Editing a nanobody against an MmcQ/YjbR family protein

The surface this binder covers is a patch of strands and neighbouring loops, where hydrophobic side chains lie among lysines and arginines. It belongs to an MmcQ/YjbR family DNA-binding protein from Iodobacter, and the sequence shown may be a single domain. The binder is a nanobody (VHH). Every structure and outcome here is computed, and nothing was measured.

Target: MDIEATKNYCRSLAGASEKVFAAPANIHVFYVGDKQFAWFKTSQPEQGRLSIRSAAERFLELTDQEGIKPARYMQRFHWISISDLTSKESGFIRMLIDESYQKAFSNLTKKTQKNIKPVNS

Starting nanobody: EVQLVESGGGLVQPGGSLRLSCTTSTSIFSTYIMGWYRQAPGKQRELVASIDPDGMTDYADSMKGRFTISRDNARNTVFLEMNNLTTEDTAVYYCNAELFGGSSDDGNYWGQGTQVTVSS

Backbone model:
């Protein structure tokens, strides 16, 4: 999937916000409420590397695939990194982002969840 | 460079409690995975607890729910609450910061440590 298209997809999700952290972090982070669901490396090497949350039960399956690794320092929290987004099918990448977003969303307070996705307005 | 300053260590009786604090000198705290490690004399440094930027926690199995890690991003501070301490908890406790977007040579910082001594 194209890196800018992937960022635009993250940006389109309900309640999404973003922040860029300069050196030494060099990351572009997407949030739902106060929870992170995706970040992109902004510097070389691996500029555009996507890191996202994964479900604990999917972590081993996903990290066994070519080009998917445990996220640096975040393996204990079941984050994964995808170093070449352009080599991956767009529907697959969108599905993984949706799962990361839903995990982050489920960790928000019920009040914040309702503010982002109100039920019956 | 991130500087980490631990405090709250000291001498405590078995069954007692301590609260450790670690404050950073920089404003980029909110992008770090914070952790507490400990090292007893003659042993390897071991993970006690870690907490991600969003407040998700992970504990070493040996801590048996006696320890609680928390963070206050507004004050650039991470805490370790230690309860029901035993003599086996005697160690130097180190604060750690790991930047998940960094290289292997960058984004991993350690405090100087604070001594915790549990003795009757």

Residues are numbered sequentially along each chain, not by an antibody scheme. Edits are always in the binder, and each round is made from, and compared with, the best design so far.

Round 1. S103 in CDR3 only grazes the target's R72 and Y73. What does S103T do? Prediction: Binding is about unchanged, and the edit is dropped. Threonine lies loosely near target K41, P45 and R72, so its extra methyl group probably finds little to hold.

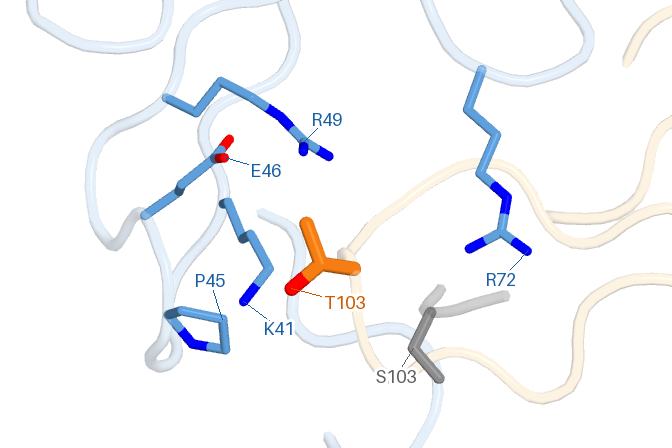
S103T near target K41, P45 and R72, with the old side chain in gray, the new one in orange and target residues in blue. Throughout, dashed lines are the polar contacts of just the one model drawn; only those that persist from model to model count as bonds in the text.

Round 2. Y32 in CDR1 skims target P24, I51 in CDR2 skims target F77, and L99 in CDR3 rests against target P24 and A25. How does Y32R/I51L/L99M fare? Prediction: It is a poorer predicted binder and is set aside. The model cannot place it reliably. L99M may disturb a small hydrophobic contact, or the arginine may suit this basic surface badly, but the edits cannot be separated.

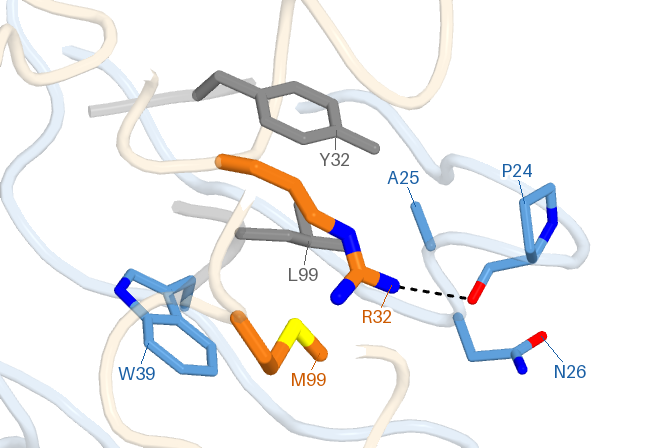
L99M and Y32R with target P24, A25, N26 and W39.

Round 3. P53 in CDR2 makes slight contact with target Q36. Does P53I change anything? Prediction: The design comes out roughly level, so proline stays. Isoleucine settles against Q36, while the binder's D54 loses a hydrogen bond to that same residue. Gain and loss may cancel.

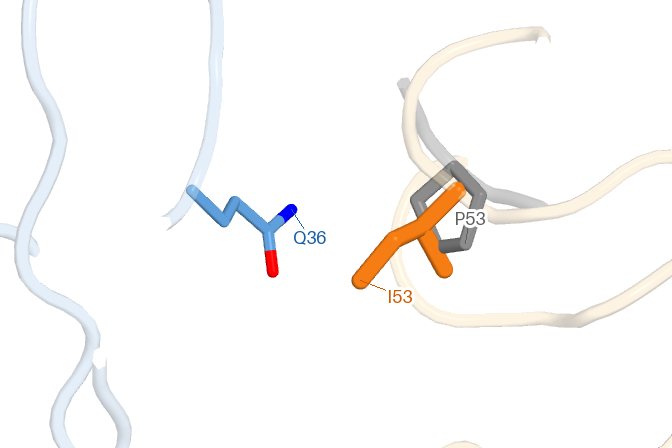
P53I beside target Q36.

Round 4. I33 in CDR1 lies against the target's Y73 and M74. What follows from I33Y? Prediction: Predicted binding is weaker, and the edit is discarded. No dependable bound structure emerges. A plausible reason is that a long aromatic side chain needs more room than this spot offers.

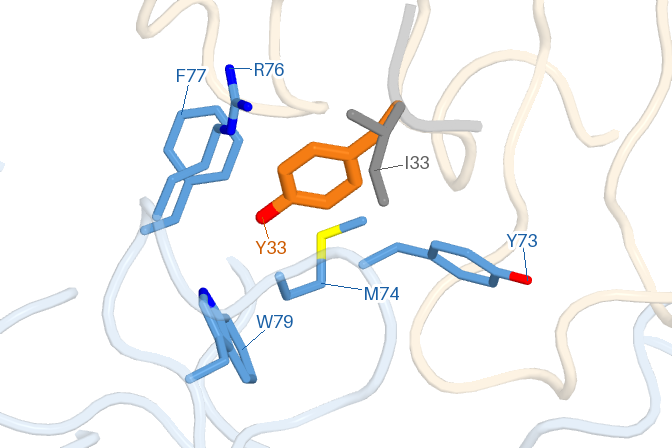
I33Y among target Y73, M74, R76, F77 and W79.

Round 5. E98 in CDR3 touches target Y73 and forms a salt bridge with target R76. How does E98Y compare? Prediction: The variant is less likely to bind, by the model, and E98 remains. Its placement is uncertain. Tyrosine could in principle stack with Y73, but it cannot supply the negative charge that pairs with R76, which probably matters more.

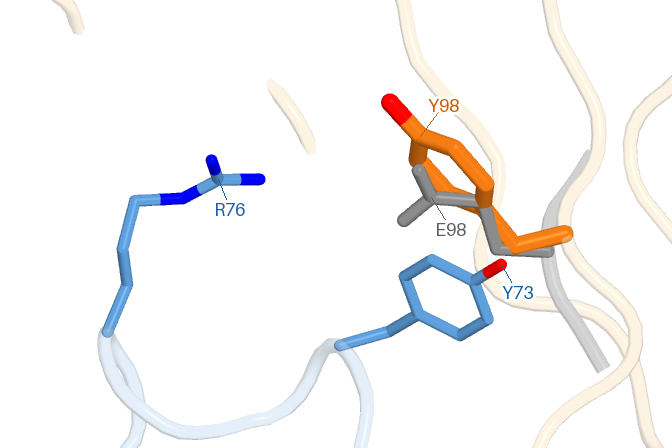
E98Y with target Y73 and R76.

Round 6. I51 in CDR2 has only a glancing contact with target F77. What is the effect of I51V? Prediction: The two designs are about equal by the score, and isoleucine is retained. Valine meets F77 just as lightly, and binder L99 loses its contact with target P24. The missing methyl group seems to contribute little.

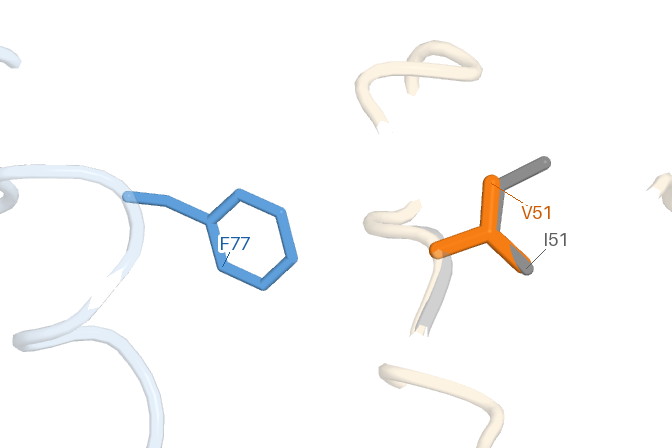
I51V near target F77.

Round 7. D54 in CDR2 sits against the target's K35 and Q36. It hydrogen bonds to K35 through its backbone, bonds to both the backbone and side chain of Q36, and forms a salt bridge with target R53. What happens with D54T? Prediction: Predicted binding is far weaker, so the edit is rejected. The model finds no convincing arrangement. Threonine is similar in size, but it is neutral and branched, and probably cannot reproduce the carboxylate's polar network.

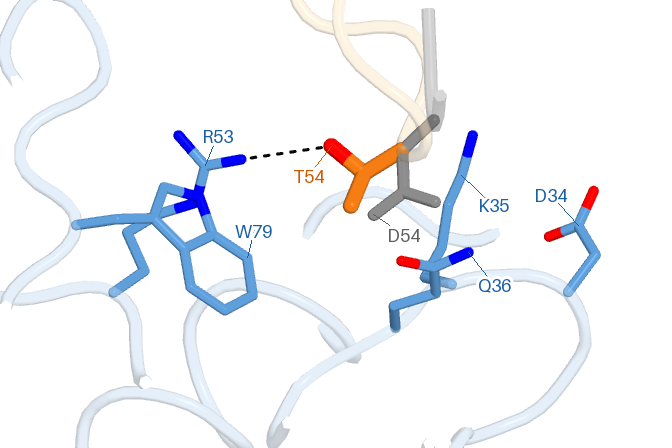
D54T with target D34, K35, Q36, R53 and W79.

Round 8. D52 in CDR2 contacts target M74 and F77, D54 engages target K35, Q36 and R53, and S104 in CDR3 brushes target R72. What does D52F/D54E/S104T give? Prediction: It gives a much poorer predicted binder, which is not kept. The complex is too uncertain to read contacts from. Glutamate preserves the charge at position 54 but may reach too far, and phenylalanine may crowd position 52. No single edit can be blamed.

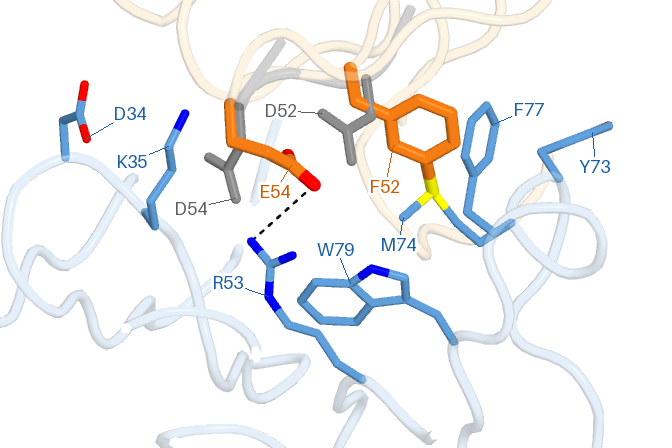
D54E and D52F with target K35, R53, M74, F77 and W79.

Round 9. F100 in CDR3 rests on a hydrophobic patch made of the target's I27, W39 and M74. How does F100I do? Prediction: It is a better predicted binder and becomes the best design so far. Isoleucine keeps I27 and M74 but gives up W39 in this structure, although later structures show it touching W39 too. The contacts alone do not explain the gain; a compact, branched side chain may simply fit more comfortably than a ring.

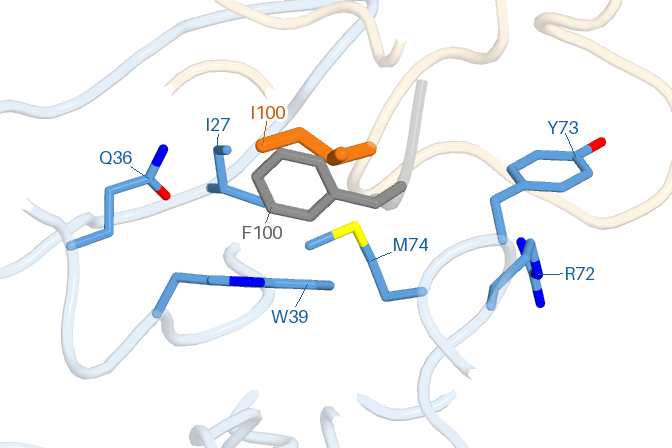
F100I with target I27, W39 and M74.

Round 10. D54 still holds its polar contacts with target K35, Q36 and R53. With I100 in place, what comes of D54Y? Prediction: The variant is far less likely to bind, by the model, and aspartate stays. It has no trustworthy position on the target. Small threonine and large tyrosine both fare badly here, which suggests that the aspartate's chemistry matters beyond its size.

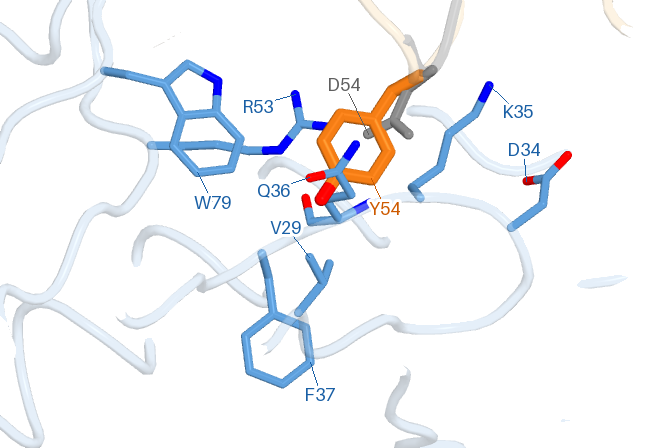
D54Y, laid onto the earlier design's pose, with target K35, Q36, R53 and W79.

Round 11. S104 in CDR3 is only just in contact with target R72. Does S104K make a difference? Prediction: Predicted binding hardly moves, and serine is kept. K104 makes a backbone hydrogen bond to target Y73, while binder S103 loses one to R72. The loop appears to trade one backbone contact for another.

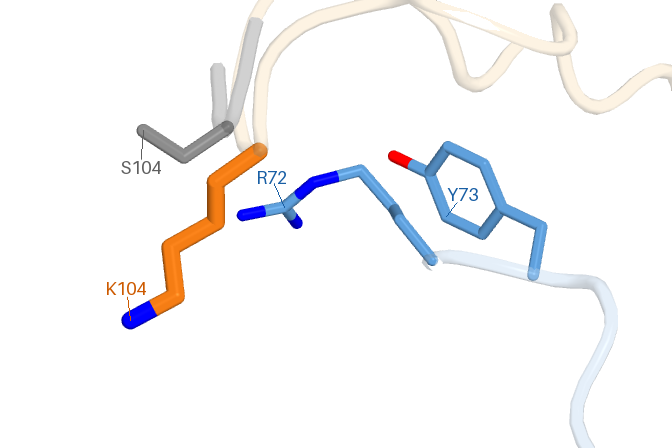
S104K near target R72 and Y73.

Round 12. D58 in CDR2 lies against target R76 and F77 and, in the best design so far, forms a salt bridge with R76. What is the result of D58H? Prediction: The design is superior by the score, and H58 is carried forward with I100. Histidine touches both residues without the salt bridge, and binder S50 gains a hydrogen bond to R76. A flat ring may suit the arginine and phenylalanine well, especially as binder E98 already offers R76 a negative partner.

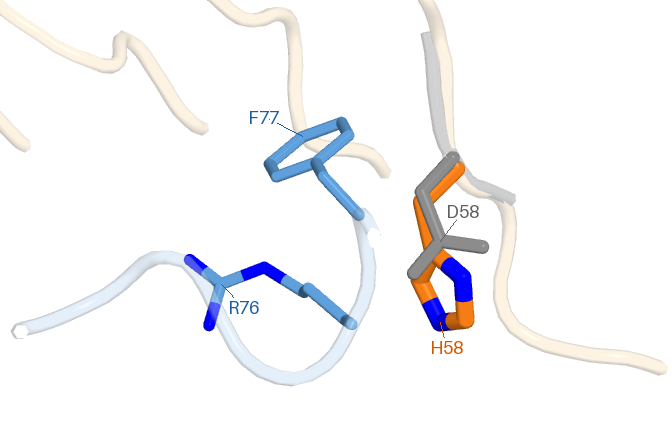
D58H with target R76 and F77.

Round 13. S50 in CDR2 touches and hydrogen bonds to target R76, D54 engages target K35, Q36 and R53, and I100 in CDR3 meets target I27 and W39. How does S50Q/D54Q/I100V turn out? Prediction: Binding is predicted to be much weaker, and none of the edits is adopted. The model cannot settle on a binding mode. Given rounds 7 and 10, losing D54 is the leading suspect, though the other edits may contribute.

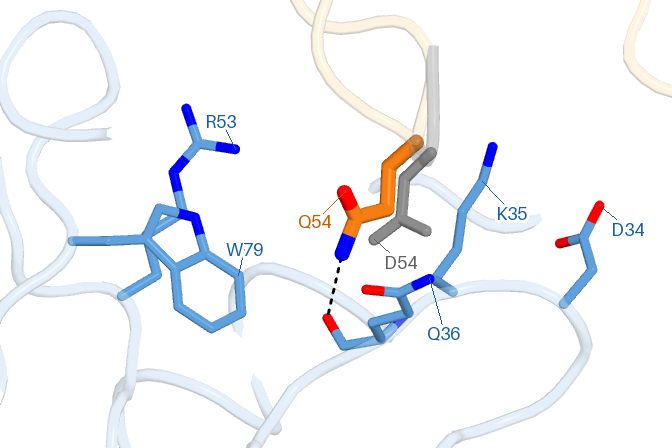
D54Q with target D34, K35, Q36, R53 and W79.

Round 14. I33 in CDR1 contacts target Y73, M74 and F77, M56 in CDR2 reaches N107 on a target helix, and Y109 in CDR3 has no lasting target contact. What does I33V/M56W/Y109F do? Prediction: It is more likely to bind, by the model, and all three edits join the best design so far. V33 keeps M74 and F77, W56 spreads across target R53, F77, K103 and N107, and F109 stays clear of the target. The salt bridge with R53 passes from binder D54 to D52. Backbone hydrogen bonds form from binder S30 to target Q36 and from D54 to N107, while binder S50 and D106 lose their bonds to target R76 and R72, respectively. The broad tryptophan ring is an attractive explanation, but no variant isolates it.

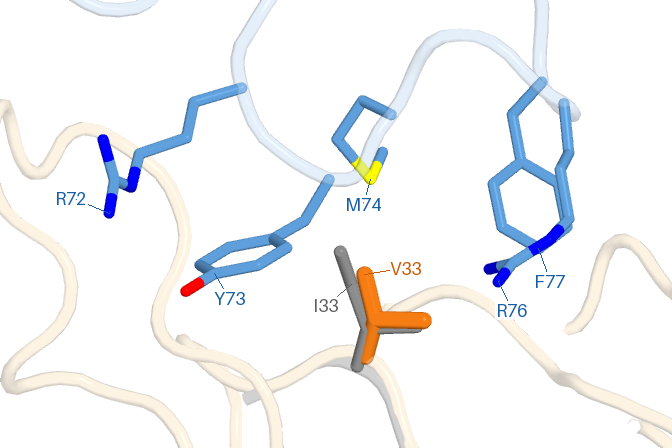
I33V with target Y73, M74, R76 and F77.

Round 15. S30 in CDR1 bonds through its backbone to target Q36. In CDR2, D52 pairs with target R53 and touches M74 and F77, while D54 bonds to target K35, Q36 and N107. What about S30G/D52I/D54Q? Prediction: The variant is far inferior by the score and is abandoned. Its docking is unreliable. Removing both aspartates probably leaves R53 without a partner and disrupts the neighbouring hydrogen bonds, though the glycine's share is unknown.

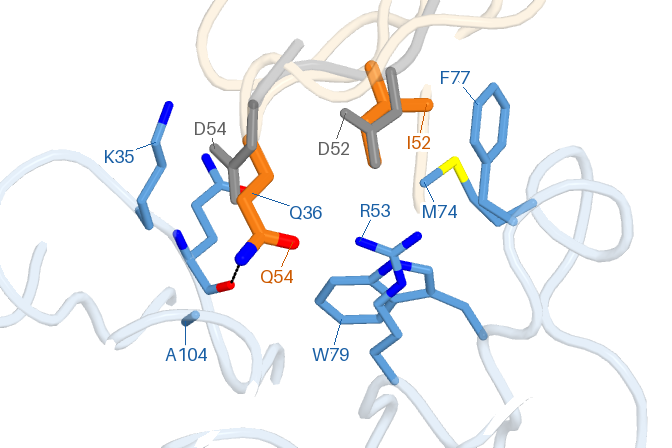
D54Q and D52I with target K35, Q36, R53, M74 and F77.

Round 16. S30 in CDR1 meets the target through that backbone bond to Q36. How does S30N compare? Prediction: It is about as likely to bind, by the model, so serine remains. Asparagine keeps the bond and adds a contact with target F21, and binder S50 regains its bond to target R76. These additions apparently count for little.

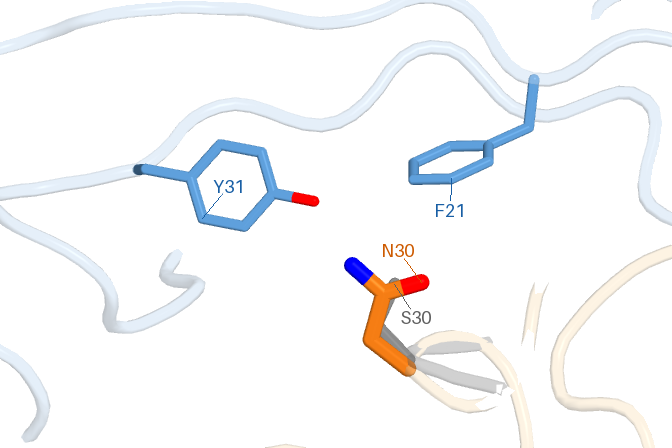
S30N near target F21 and Y31.

Round 17. In CDR3, I100 sits on target I27, W39 and M74. G102 passes close to target K41, R49 and R72, and S103 close to K41, P45 and R72. What results from I100V/G102P/S103R? Prediction: This is a poorer predicted binder, and the edits are dropped. V100 keeps W39 and M74 but loses I27, while P102 and R103 make only faint contacts. Valine may underfill the patch, proline may constrain the loop, or arginine may be repelled by basic neighbours; the round cannot distinguish these.

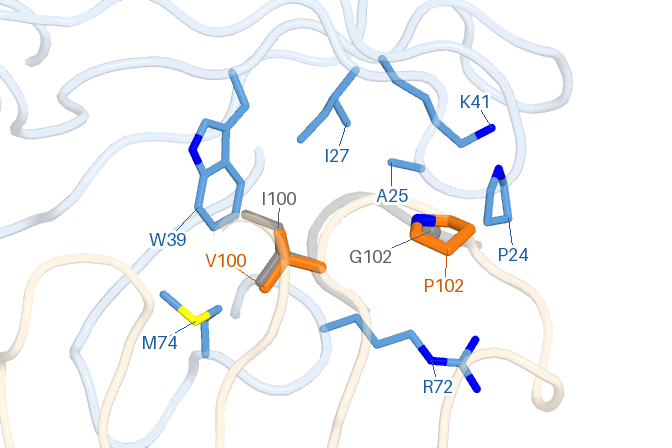
I100V and G102P with target P24, A25, I27, W39, K41, R72 and M74.

Round 18. S104 in CDR3 now makes a backbone hydrogen bond to target R72. What does S104E change? Prediction: Predicted binding is much the same, and the edit is not taken up. Glutamate keeps the bond, and binder D106 gains a backbone bond to R72. Lysine made little difference here too, so side-chain charge at this position seems unimportant.

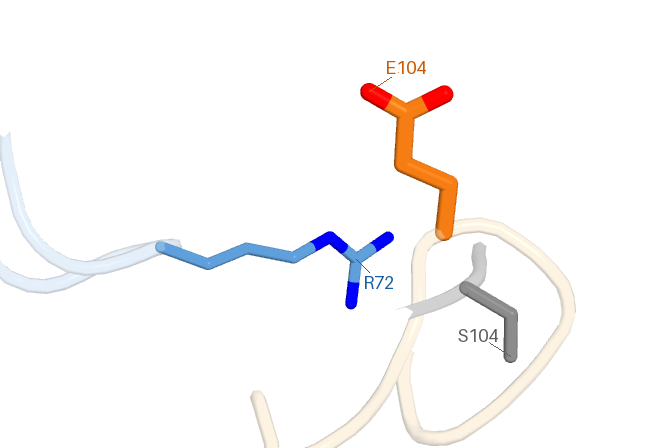
S104E beside target R72.

The best design overall comes from round 14 and carries I33V/M56W/D58H/F100I/Y109F. It is a far better predicted binder than the start, and its interface is modelled with confidence.

Final nanobody: EVQLVESGGGLVQPGGSLRLSCTTSTSIFSTYVMGWYRQAPGKQRELVASIDPDGWTHYADSMKGRFTISRDNARNTVFLEMNNLTTEDTAVYYCNAELIGGSSDDGNFWGQGTQVTVSS

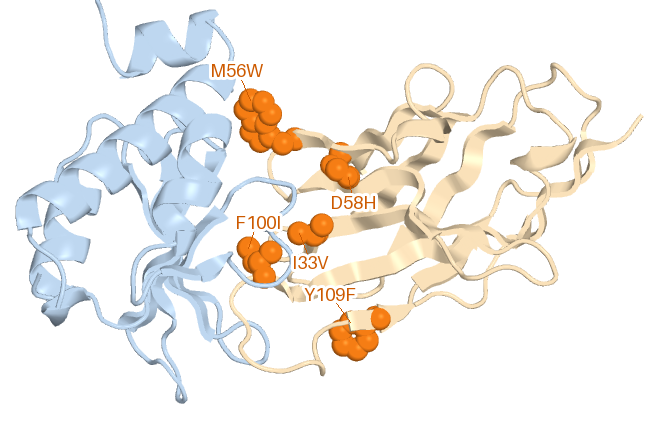
The whole final complex, with the target in pale blue, the binder in pale orange and side chains that differ from the start as orange spheres.

Against this target, the predictions favor above all an aspartate at binder position 54, bonding with target K35 and Q36. Every variant that replaced it was predicted to bind far more weakly. They also favor acidic partners for the target's arginines: E98 for R76 and, on less direct evidence, D52 for R53. The final model adds a salt bridge from binder D105 to target R72, and the framework's Y37 and L47 also meet R76, though none of these three was edited.

For the hydrophobic surfaces, the predictions favor isoleucine over phenylalanine at binder position 100, against target I27, W39 and M74, and a small branched residue at 33, against target M74 and F77. Binder I28, T31 and L99 cover the target's F21, P24 and A25. Over target R76 and F77, histidine is preferred to aspartate at 58, so not every arginine contact calls for an acid. Tryptophan at 56 reaches the target helix, with a predicted benefit seen only alongside other edits.

Single edits at binder positions 30, 51, 53, 103 and 104 leave predicted binding about where it was. The changes to avoid, by the model, are replacing D54, putting tyrosine at 33 and trading the charge of E98 for an aromatic ring.